Engineer: The binder covers a mostly helical surface of a DUF507 domain-containing protein from Candidatus Paceibacterota. Here is the target: MNTNSDYQQVLDTFKEHLLASGVPEQETGFILGRILRKIVEEVAEHIKNTVGEDVINTQQAEIARLFQEKAGQTIDSYRMQVVEKLLAEYEAA

The starting antibody Fv, numbered sequentially along each chain rather than by an antibody scheme, is: VH: EVQLQESGTELVKPGASVKISCKASGYNSFLSEIHWVKQRPEQGLEWIGYIFPDFGDIKYNEKFKVKATLTADQSSSTAYMQLNSLTSEDSAVYFCKRVNILLKYKEYWGQGTTLTVSS VL: DIELTQSPSSLSASLGGKVTITCKASQDISNYLGWYQHKPGKGPRLLIHYASSLQPGIPSRFRGSGSGRDYSFSISNLEGGDIATYYCLQHYSSYTFGGGTKLEIK

Analyst: Its heavy-chain loops lie across the target's hydrophobic Leu36, Val40, Ala44 and Ile47, with charged residues nearby, while the light chain reaches the target's Phe30 and Arg34. All structures and binding changes here are computed predictions, not measurements.

Engineer: Heavy-chain Tyr105, in CDR-H3, rests against the target's Glu41 and hydrogen-bonds to it. What does phenylalanine in its place do?

Analyst: It is predicted to impair binding, and the complex has no reliable placement. Phenylalanine lacks the hydroxyl, so losing that bond is a plausible cause. We keep tyrosine.

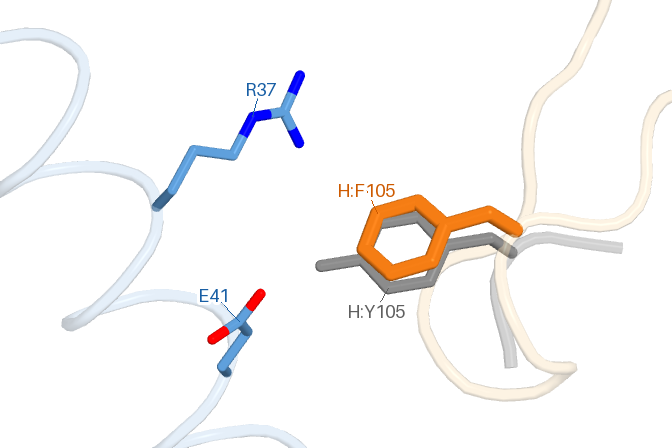
Phenylalanine in place of heavy-chain Tyr105, with the old side chain gray, the new one orange and the target's Arg37 and Glu41 blue. Dashes in these pictures mark polar contacts in a single prediction; the description keeps to bonds found in a majority of the models.

Engineer: In the same loop, heavy-chain Ile101 contacts the target's Val40. What about phenylalanine there?

Analyst: That variant is predicted to bind more tightly and becomes the working design. The ring reaches the target's Arg37 as well as Val40, probably covering more of the helix. Heavy-chain Asp54 also gains a salt bridge to the target's Arg79.

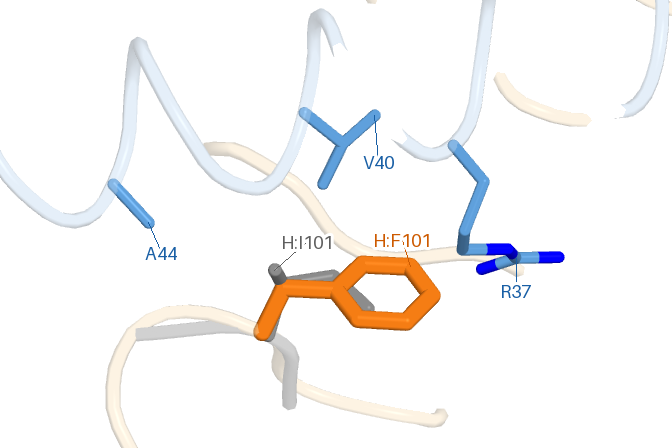
Phenylalanine in place of heavy-chain Ile101, with the target's Arg37, Val40 and Ala44.

Engineer: And phenylalanine in place of neighboring heavy-chain Leu102, which sits against the target's Ala44, Ile47 and Ile56?

Analyst: Weaker binding is predicted, so leucine stays. The ring touches the same residues, but heavy-chain Tyr105 loses its bond to the target's Glu41. The extra bulk may nudge the loop without adding useful contact.

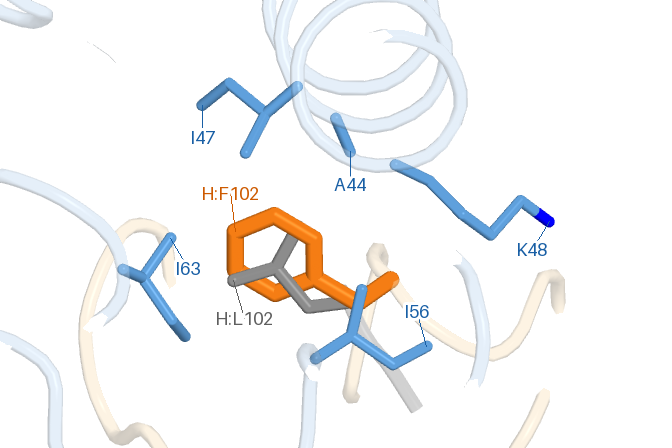
Phenylalanine in place of heavy-chain Leu102, with the target's Ala44, Ile47, Lys48, Ile56 and Ile63.

Engineer: The next step puts valine in place of heavy-chain Asp54, the CDR-H2 residue paired with the target's Arg79. What happens?

Analyst: This is predicted to impair binding greatly, and we discard it. Valine finds no lasting contact and the binder shifts. A branched hydrophobic side chain probably fits this polar spot poorly.

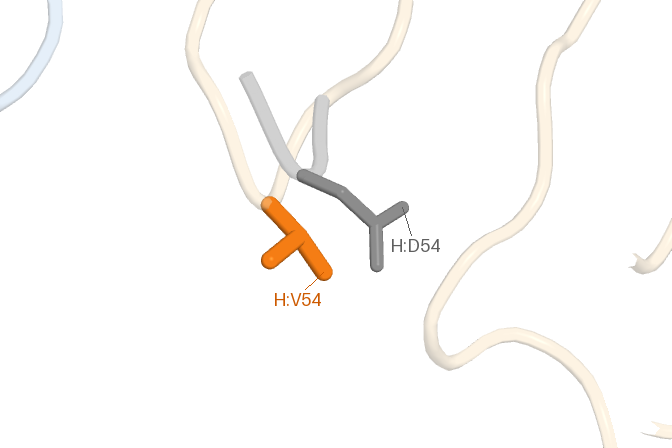
Valine in place of heavy-chain Asp54, with the old binder overlaid on the new pose and no target residue close enough to draw.

Engineer: Heavy-chain Asn28, in CDR-H1, only grazes the target's Gln60 and Ala61. How does isoleucine fare?

Analyst: Predicted binding is about the same, so asparagine remains. Isoleucine settles against the target's Gln60 and Ile63, but losses elsewhere, including the bond from heavy-chain Tyr105, may cancel that gain.

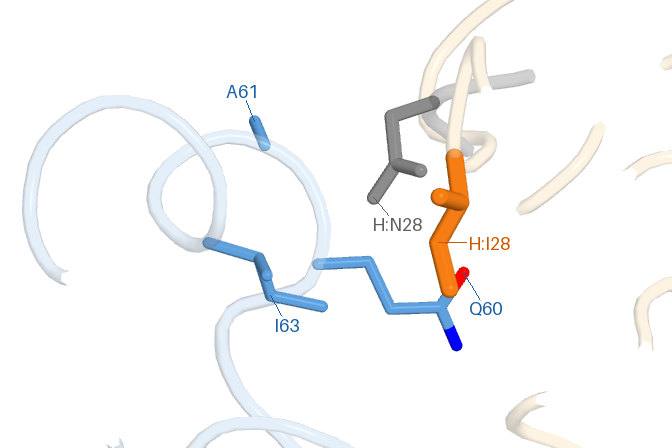
Isoleucine in place of heavy-chain Asn28, with the target's Gln60, Ala61 and Ile63.

Engineer: What about threonine in place of heavy-chain Leu103? In the working design, this CDR-H3 leucine just brushes the target's Ile56, Asn57 and Gln60.

Analyst: The variant is predicted to bind more weakly and is dropped. Threonine still skims the target's Ile56 and Asn57, and so small a change in contact does not explain the result.

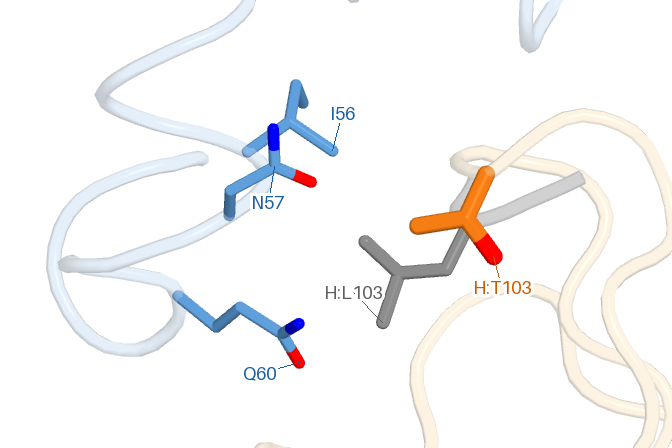
Threonine in place of heavy-chain Leu103, with the target's Ile56, Asn57 and Gln60.

Engineer: Heavy-chain Glu33, in CDR-H1, makes slight contact with the target's Arg37. Suppose tryptophan replaces it?

Analyst: Binding is predicted to be far weaker, with no trustworthy arrangement of the complex. The mutation removes a negative charge near arginine and adds a large ring, and either could be responsible. Glutamate stays.

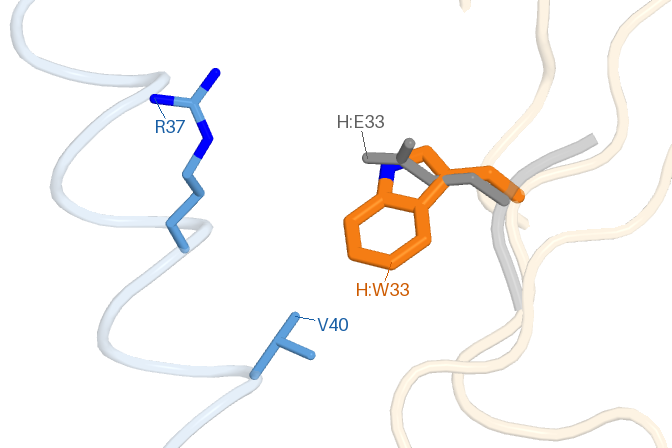
Tryptophan in place of heavy-chain Glu33, with the target's Arg37 and Val40.

Engineer: Back at heavy-chain Leu103, loosely touching the target's Ile56, Asn57 and Gln60, what does aspartate do?

Analyst: It is predicted to improve binding, and we carry it forward. Aspartate lies against the target's Ile56. Heavy-chain Asn28 now hydrogen-bonds to the backbone of the target's Thr58, and heavy-chain Phe30 gains the target's Ile47 and Gln60, although the salt bridge from heavy-chain Asp54 disappears. The benefit may come from reseating the loops. Given the threonine result, polarity alone is an unlikely explanation.

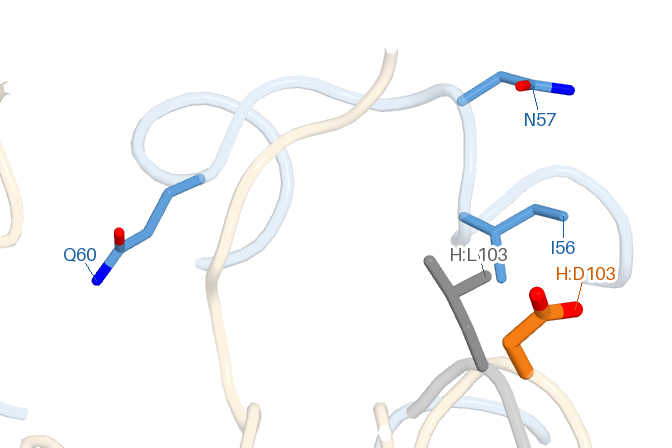
Aspartate in place of heavy-chain Leu103, with the target's Ile56, Asn57 and Gln60.

Engineer: In CDR-H2, heavy-chain Phe52 leans on the target's Val40. What follows from leucine in its place?

Analyst: Tighter binding is predicted, so leucine joins the working design. It keeps that contact, while heavy-chain Asp54 gains a backbone hydrogen bond with the target's Asn4 and heavy-chain Asp57 bonds to the target's Tyr7. A smaller hydrophobic residue may let the loop settle toward the target's first helix.

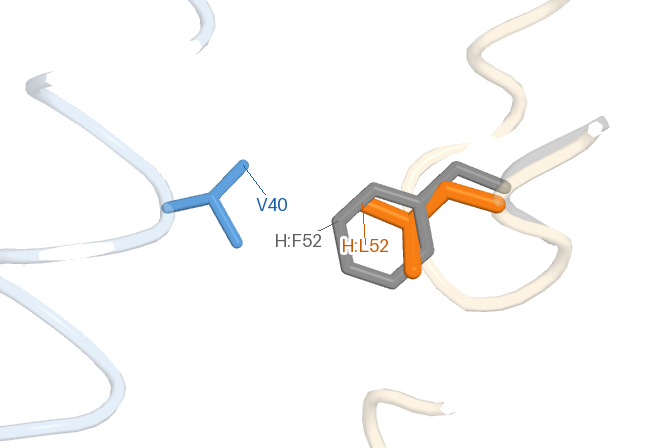
Leucine in place of heavy-chain Phe52, with the target's Val40.

Engineer: With heavy-chain Asn28 now bonded to the backbone of the target's Thr58, how does leucine do there?

Analyst: That design is predicted to bind much more weakly and is set aside. Leucine meets the target's Gln60 and Ile63, but the binder moves and heavy-chain Leu52 leaves the target's Val40. Isoleucine was tolerated before the Thr58 bond appeared, so that bond may now help hold the pose.

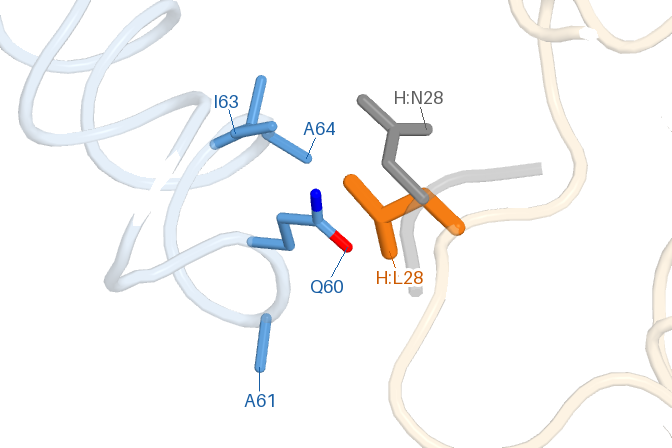
Leucine in place of heavy-chain Asn28, with the old binder overlaid on the new pose and the target's Gln60, Ala61, Ile63 and Ala64.

Engineer: What about asparagine in place of heavy-chain Leu52, which contacts the target's Val40?

Analyst: The mutation is predicted to impair binding severely, so we keep leucine. Asparagine holds no stable contact, and the loop loses hydrogen bonds to the target's Tyr7 and Gln8. Though similar to leucine in size, a polar amide is probably a poor partner for valine.

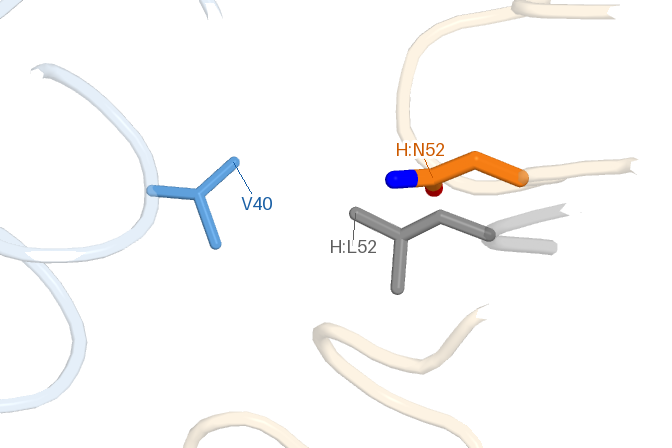
Asparagine in place of heavy-chain Leu52, with the target's Val40.

Engineer: Light-chain Ser93, in CDR-L3, rests on the target's Phe30. What does glycine do in its place?

Analyst: It is predicted to improve binding and enters the working design. Glycine itself only skims the target's Gly29, Phe30, Gly33 and Arg34. However, new hydrogen bonds link heavy-chain Asp57, heavy-chain Lys59 and light-chain Asp1 to the target's Gln8, Gly29 and Gln26, respectively. Removing the side chain may allow a closer approach to this glycine-bearing stretch of helix.

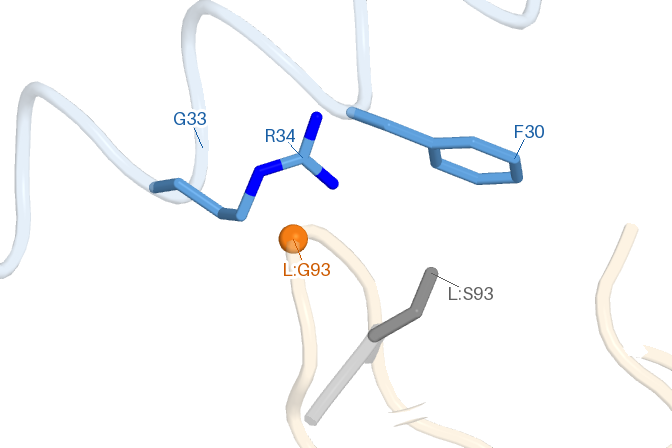
Glycine in place of light-chain Ser93, with the target's Phe30, Gly33 and Arg34.

Engineer: Heavy-chain Phe55, in CDR-H2, nestles among the target's Tyr7, Val40, Val43 and Arg79, and its backbone bonds to Gln8. And with tyrosine instead?

Analyst: Weaker binding is expected, so phenylalanine remains. Tyrosine keeps those contacts except the target's Val43, which suggests that the hydroxyl sits poorly in this largely hydrophobic pocket.

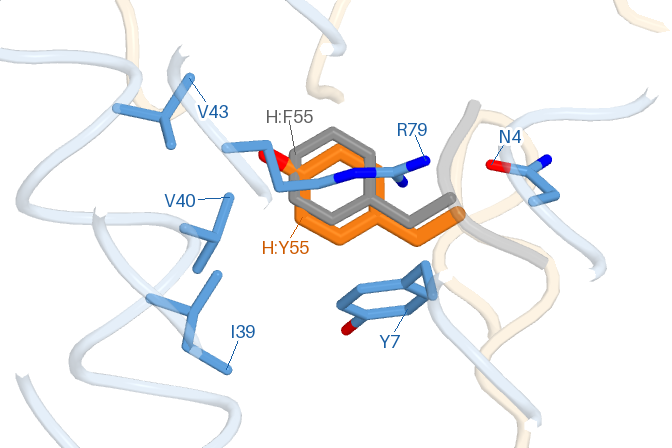
Tyrosine in place of heavy-chain Phe55, with the target's Asn4, Tyr7, Ile39, Val40, Val43 and Arg79.

Engineer: Consider phenylalanine in place of heavy-chain Tyr50, a CDR-H2 residue that hardly reaches the target's Leu36.

Analyst: Predicted binding is essentially unchanged, and we keep tyrosine. The new ring is just as loosely engaged, so the hydroxyl seems to matter little.

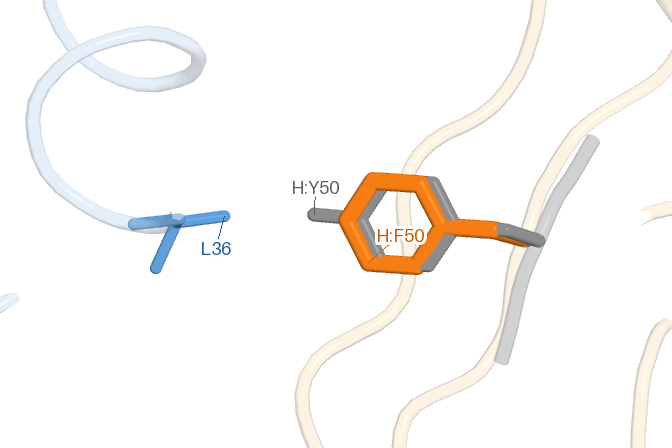
Phenylalanine in place of heavy-chain Tyr50, with the target's Leu36.

Engineer: Heavy-chain Asp54 now meets the target through a backbone hydrogen bond with Asn4. What about serine there?

Analyst: Binding is predicted to stay much the same, and aspartate is retained. Serine preserves the bond, so the charge appears dispensable at this stage. A small polar residue may suffice, though valine was tried in an earlier design with different contacts.

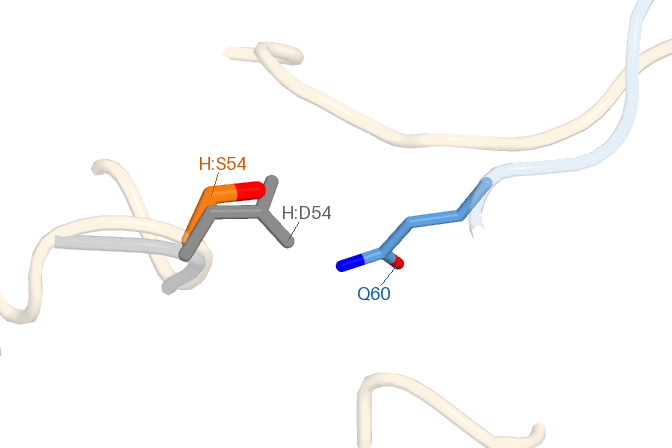
Serine in place of heavy-chain Asp54, with the target's Gln60.

Engineer: Which design comes out best overall?

Analyst: The one with leucine in place of heavy-chain Phe52, phenylalanine in place of heavy-chain Ile101, aspartate in place of heavy-chain Leu103 and glycine in place of light-chain Ser93. It is predicted to bind far more tightly than the start, with a confidently modelled interface: VH: EVQLQESGTELVKPGASVKISCKASGYNSFLSEIHWVKQRPEQGLEWIGYILPDFGDIKYNEKFKVKATLTADQSSSTAYMQLNSLTSEDSAVYFCKRVNFLDKYKEYWGQGTTLTVSS VL: DIELTQSPSSLSASLGGKVTITCKASQDISNYLGWYQHKPGKGPRLLIHYASSLQPGIPSRFRGSGSGRDYSFSISNLEGGDIATYYCLQHYGSYTFGGGTKLEIK

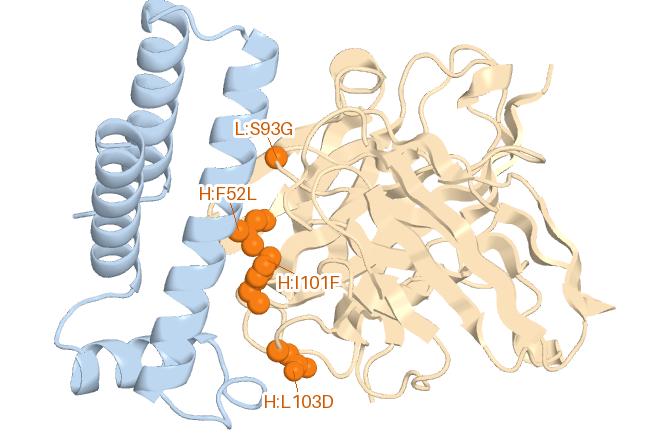
The final complex, with the target pale blue, the binder pale orange and side chains that differ from the start as orange spheres.

Engineer: What does this target want from a binder?

Analyst: The predictions favor well-fitted hydrophobic side chains along its central helix. Heavy-chain Leu52, Phe55 and Phe101 gather around the target's Val40, while heavy-chain Leu102 covers the target's Ala44 and Ile47.

Around that core they favor polar partners: heavy-chain Glu33, which forms a salt bridge with the target's Arg37 in the final model, heavy-chain Asn28 at the target's Thr58, and CDR-H2 hydrogen bonds to the target's Asn4, Tyr7 and Gln8. They also favor tyrosine at heavy-chain 105, aspartate at heavy-chain 103 and glycine at light-chain 93.

They argue against polar groups at heavy-chain 52 and 55, large rings at heavy-chain 33 and 102, and hydrophobic replacements that sacrifice polar contacts, as at heavy-chain 28 and 54.